# Fitting a minibinder to a hydrophobic patch edged with charge

How does a small protein cover exposed hydrophobic side chains while accommodating the charged groups beside them? Burying nonpolar surface is favorable, but taking water away from a charge is costly unless a partner replaces it. Our target, the protein-glutamate methylesterase/protein-glutamine glutaminase from Proteinivoraceae, poses this problem.

Target sequence: MVKVIIIDDSVFMRRVIRDILTKNGIEVIAEGENGFVGLKYILELNPDVVLLDIEMPVLTGLDTLALIMKKKPTPVIMFSTLTKEGANVTMEALKLGAVDFLHKPNNSLEIHNIEEVLVEKINTAAKANIKKAQGSGRKKTLNSNTQNKLTLLGEVNKICVIGCSTGGPKALTNIFENLQELKEPILVVQHMPAFFTKTLAKRLDDITPYLVKEGEDNEEIKKGVVYLAPGDYHMIVEEQRGKFFLRLNKQPAIHGCRPAVDPLFKSVAPIFKDRVLGCILTGMGKDGTEGCEAIKGYGGKVYVESEETCTIYGMPKQVVERNLADKIVPINLFADEIRDFLK

Starting binder: MKEEKDKKEIKEILIDVFLDLLDLSTEDFDRATEYFLKIYKTIVENLEELKEKYKGKTLAEIFEEVFKEYMSFYEDELPIIIKKSREFFKRRKK

The target site combines nonpolar Phe36, Val37, Val58, Leu59 and Leu67 with charged Glu33, Lys40, Glu44, Asp63 and Lys71. The binder faces it with helices 1 and 2 and their connecting loop.

All structures and binding changes here are computed by a structure prediction model, not measured. Each trial makes one mutation in the baseline, the best binder so far.

## 1. Thr33Lys

Assuming the binder acquires Thr33Lys, the complex is predicted to be far less stable. Thr33, on helix 2, rests against target Val37, whereas the variant cannot be placed reliably. A long, charged side chain probably fits poorly against this nonpolar surface.

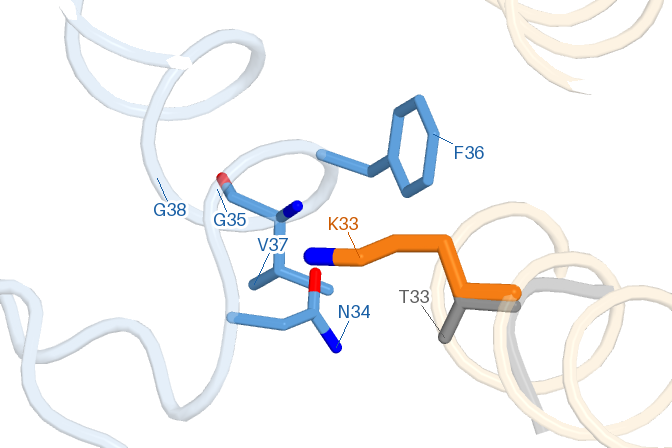
Thr33Lys overlaid on the earlier design's pose, with the old side chain gray, the new one orange, and target residues, including Asn34, Phe36 and Val37, blue. These views use one predicted model apiece and draw its polar contacts as dashes; the description keeps to bonds found in a majority of the models.

## 2. Leu19Ala

The Leu19Ala variant is expected to bind less tightly than the baseline. Leu19, on helix 1, only grazes target Leu39 and Lys71, and the variant's position is uncertain. Such light contacts do not readily explain the loss.

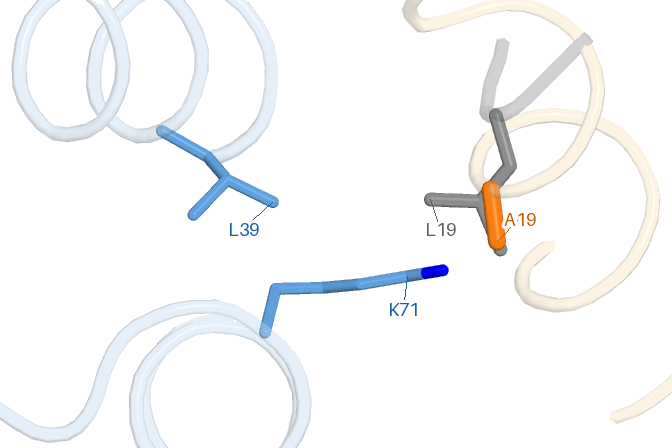
Leu19Ala beside target Leu39 and Lys71.

## 3. Leu14Gln

Carrying Leu14Gln, the binder is predicted to bind far worse. Leu14, on helix 1, lies against target Phe36; with glutamine, no dependable binding geometry emerges. Burying a polar amide beside that ring is probably costly.

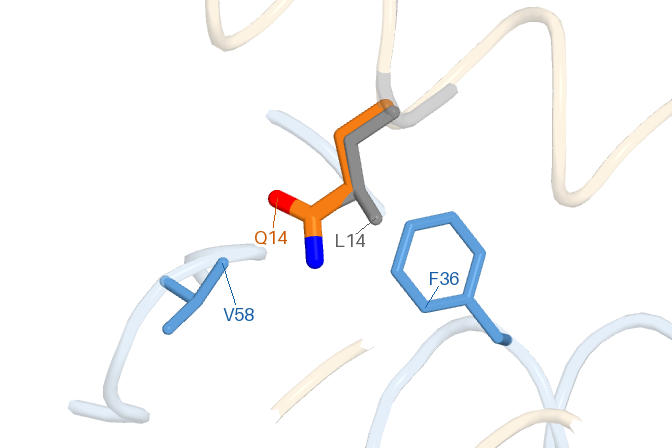
Leu14Gln overlaid on the earlier design's pose, with target Phe36 and Val58.

## 4. Thr26Glu

Thr26Glu in the binder is predicted to be roughly on par with the baseline. Thr26, on helix 2, touches target Tyr41 and hydrogen-bonds to target Glu44. Glutamate keeps the ring contact and hydrogen-bonds to that tyrosine instead, apparently an even exchange. Threonine stays.

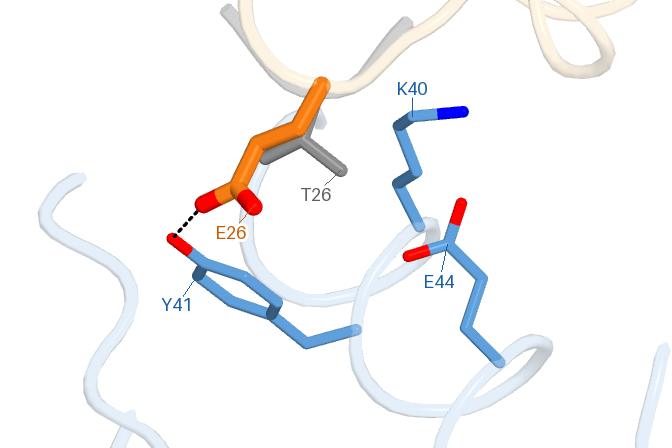
Thr26Glu with target Lys40, Tyr41 and Glu44.

## 5. Lys11Tyr

Against the target, Lys11Tyr makes for a far worse predicted binder. Lys11, on helix 1, forms a salt bridge with target Asp63 and a hydrogen bond to the backbone of target Val58. The variant has no reliable placement, plausibly because a neutral ring cannot replace the flexible, charged side chain.

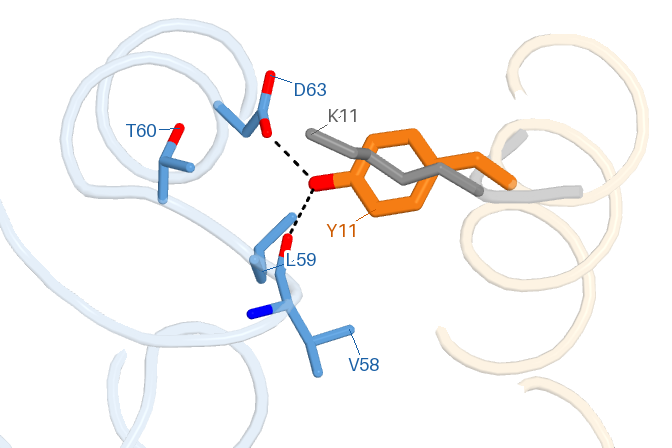
Lys11Tyr near target Val58, Leu59, Thr60 and Asp63.

## 6. Phe18Tyr

If the binder acquires Phe18Tyr, the modelled complex becomes far less stable. Phe18, on helix 1, meets target Phe36, but the variant's contacts cannot be assigned with confidence. Tyrosine adds only a hydroxyl, which suggests little tolerance for extra polarity or bulk. The starting design remains the baseline.

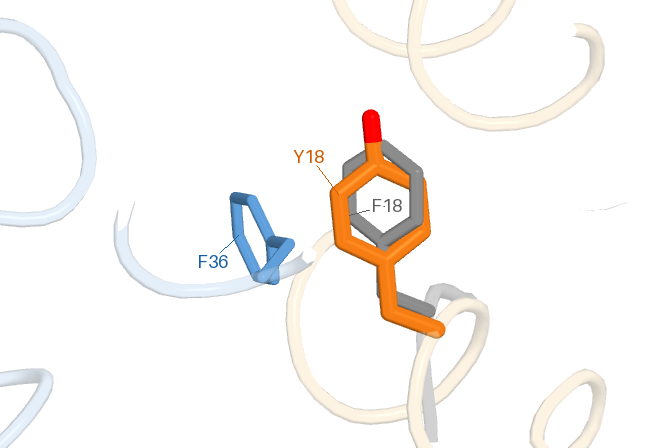
Phe18Tyr beside target Phe36.

## 7. Leu37Phe

The Leu37Phe variant is expected to bind far more tightly than the baseline. Leu37, on helix 2, contacts target Val58; phenylalanine keeps that contact and also reaches target Asn34 and Phe36. The larger ring probably fills space that leucine leaves open.

Elsewhere, binder Thr33 trades its contact with target Val37 for a hydrogen bond to target Asn34, and binder Lys11 settles against target Asp63. Binder Asp30 comes near the like charge of target Glu33. Leu37Phe enters the baseline.

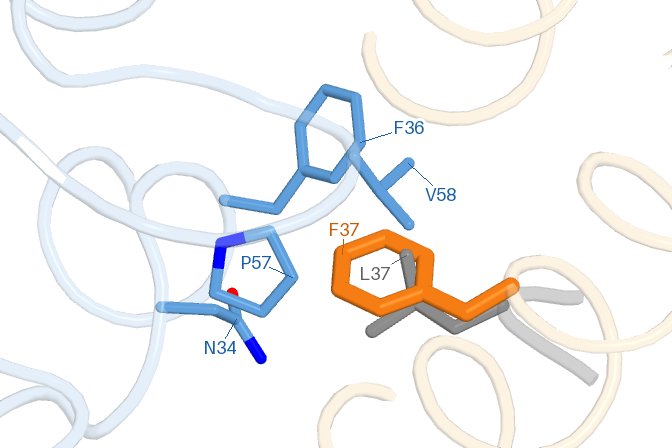
Leu37Phe among target Asn34, Phe36, Pro57 and Val58.

## 8. Leu14Val

Carrying Leu14Val, the binder has far worse computed binding. Valine touches target Phe36 just as leucine does, but binder Lys41 loses contact with target Val58. Hydrophobicity alone seems insufficient: valine is shorter, branches nearer the backbone and favors helices less.

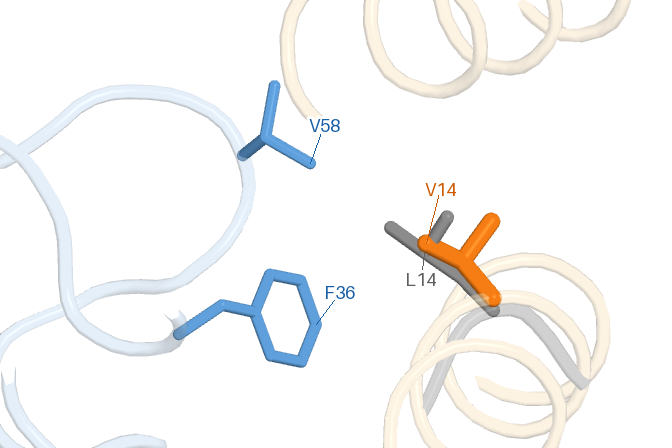
Leu14Val with target Phe36 and Val58.

## 9. Phe18Tyr

Phe18Tyr, now in a binder containing Phe37, is predicted to be far poorer than the baseline. Tyrosine keeps the contact with target Phe36 and adds a hydrogen bond to its backbone. However, the binder shifts: its Thr33 loses the bond to target Asn34, and its Asp30 moves away from target Glu33. Accommodating the hydroxyl may cost more than the new bond returns.

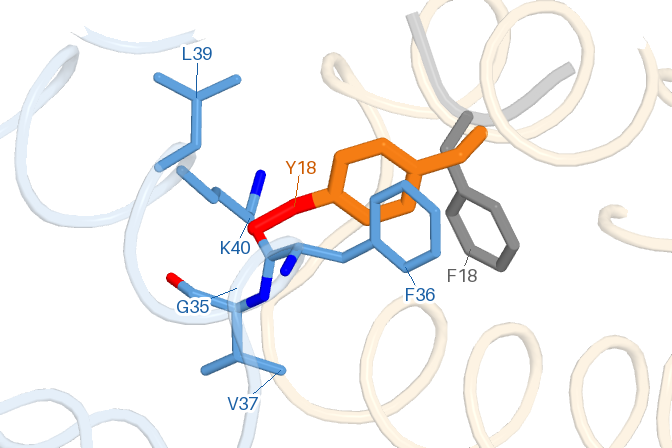
Phe18Tyr near target Phe36, Val37, Leu39 and Lys40.

## 10. Phe18Met

Against the target, Phe18Met makes for a better predicted binder. Both side chains lie against target Phe36, so the contacts alone do not explain the gain. Flexible methionine may adapt better to the ring while remaining nonpolar. The mutation is carried forward.

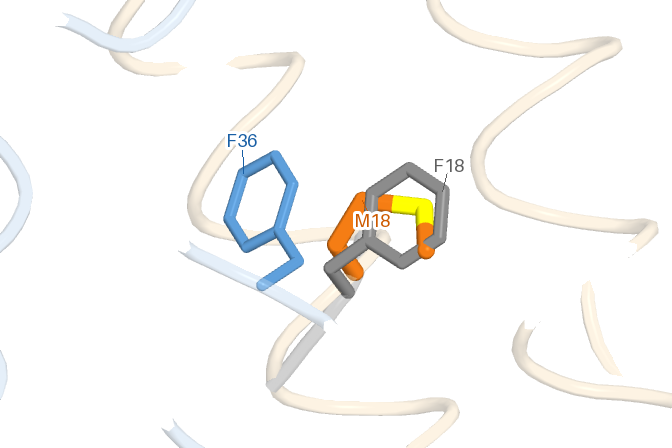
Phe18Met beside target Phe36.

## 11. Asp30Lys

Assuming the binder acquires Asp30Lys, the complex is expected to be more stable. Asp30, on helix 2, merely brushes target Val37. Lysine lies against that valine, forms a salt bridge with target Glu33 and hydrogen-bonds to target Tyr41. Its hydrocarbon stem and positive tip appear to suit this mixed surface, and it joins the baseline.

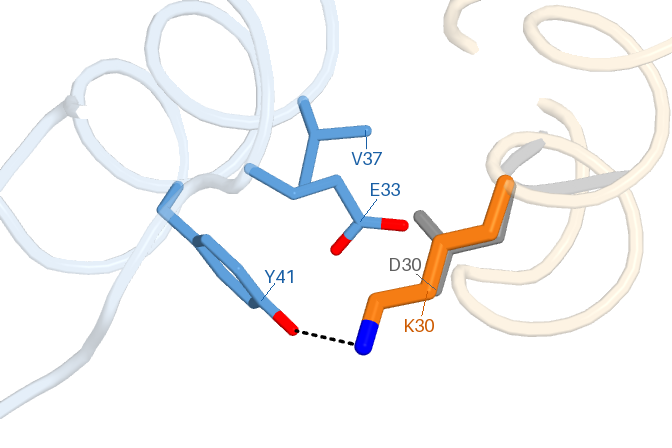
Asp30Lys with target Glu33, Val37 and Tyr41.

## 12. Lys30Arg

The Lys30Arg variant is predicted to bind about as tightly as the baseline. Arginine preserves the interactions with target Glu33, Val37 and Tyr41 and adds packing against the glutamate. Either long, positive side chain seems adequate. Lysine stays.

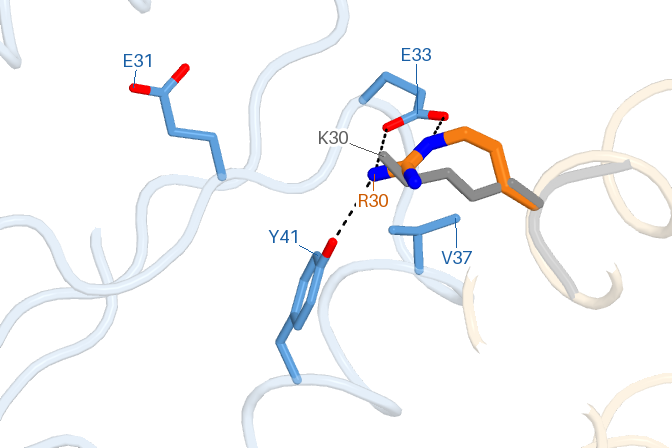
Lys30Arg near target Glu31, Glu33, Val37 and Tyr41.

## 13. Lys41Gly

Carrying Lys41Gly, the binder is expected to bind much like the baseline. Lys41, on helix 2, leans on target Val58, while glycine makes no lasting contact. This interaction appears dispensable, so its loss alone is unlikely to explain trial 8. The mutation is not kept.

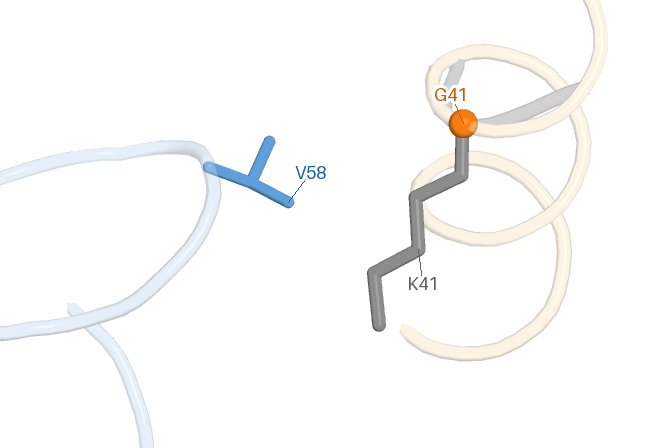
Lys41Gly beside target Val58.

## 14. Leu22Pro

Leu22Pro in the binder gives far poorer predicted binding. Leu22, late in helix 1, meets target Lys40 through both packing and a backbone hydrogen bond; proline keeps neither. Binder Leu19 also loses its contact with target Lys71, although binder Lys30 gains packing against target Glu33. Proline lacks an amide hydrogen and restricts the backbone, so it may distort the helix end. Leucine stays.

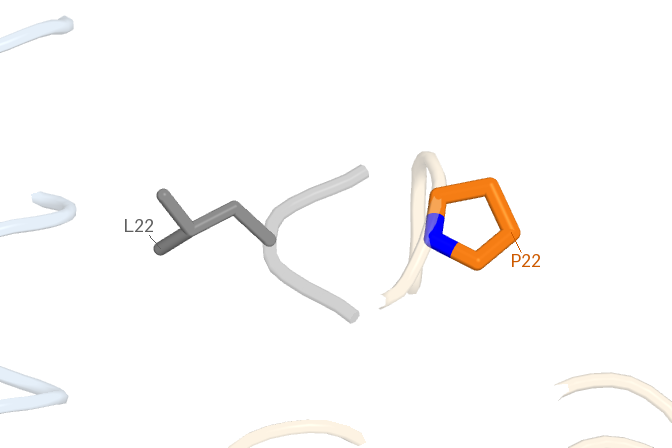
Leu22Pro with the old binder overlaid on the new pose and no target residue near enough to draw.

## 15. Thr26Ile

Against the target, Thr26Ile leaves predicted binding about unchanged. Isoleucine retains the contact with target Tyr41 and reaches target Lys40, while binder Lys30 gains packing against target Glu33. Together with trial 4, this suggests a tolerant position. Threonine is retained.

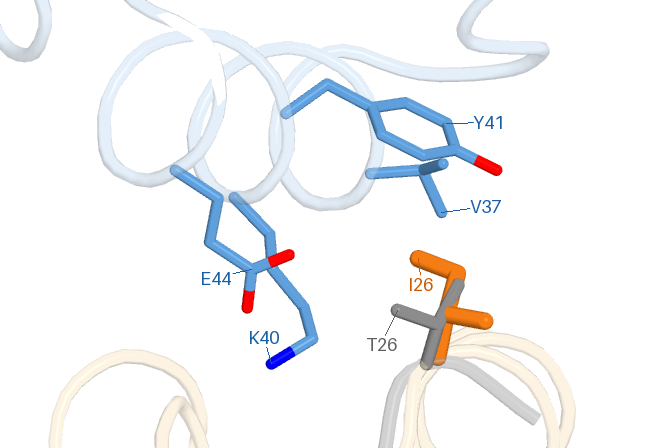
Thr26Ile among target Val37, Lys40, Tyr41 and Glu44.

## 16. Leu19Pro

If the binder acquires Leu19Pro, the modelled complex becomes less stable. In this baseline Leu19 rests against target Lys71. Proline loses that contact, and binder Ile15, a turn away, separates from target Phe36 and Leu67. A disturbance of helix 1 is a plausible cause, and the mutation is dropped.

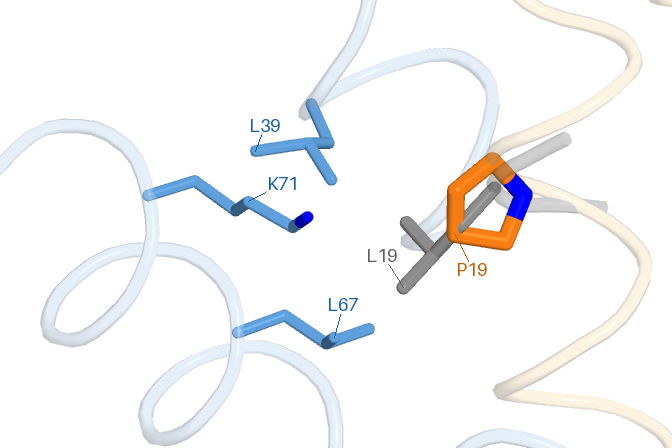
Leu19Pro near target Leu39, Leu67 and Lys71.

## What this target wants from a binder

The best design, from trial 11, combines Phe18Met, Asp30Lys and Leu37Phe. It has a confidently modelled interface and is predicted to bind far better than the start.

Final binder: MKEEKDKKEIKEILIDVMLDLLDLSTEDFKRATEYFFKIYKTIVENLEELKEKYKGKTLAEIFEEVFKEYMSFYEDELPIIIKKSREFFKRRKK

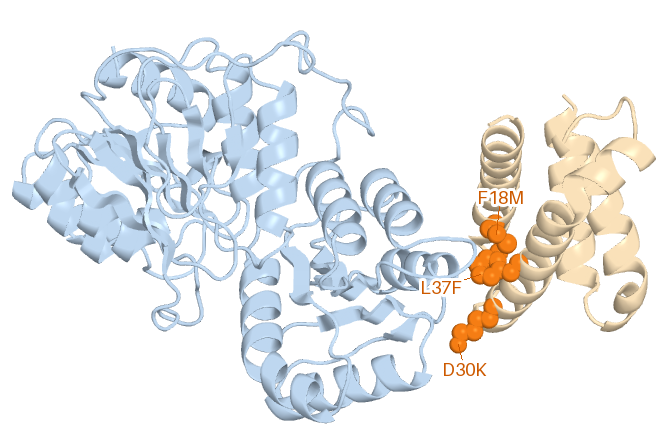
The whole final complex, with the target pale blue, the binder pale orange, and the Phe18Met, Asp30Lys and Leu37Phe side chains as orange spheres.

The predictions favor a closely fitted nonpolar cluster around target Phe36: leucine at binder position 14, flexible methionine at 18, and phenylalanine at 37, which also covers target Val58. Binder Ile15 and Phe29 belong to this cluster too, though no trial varies them.

Around it, they favor long, positive side chains facing the target's acids: lysine at binder position 11 for target Asp63, and lysine or arginine at 30 for target Glu33. They also favor keeping binder Leu19 and Leu22 against target Lys71 and Lys40, respectively. Binder positions 26 and 41 tolerate the replacements tried.

On the binder, the predictions argue against tyrosine at 11 or 18, glutamine or valine at 14, lysine in place of the small Thr33, alanine at 19, and proline at 19 or 22 in helix 1.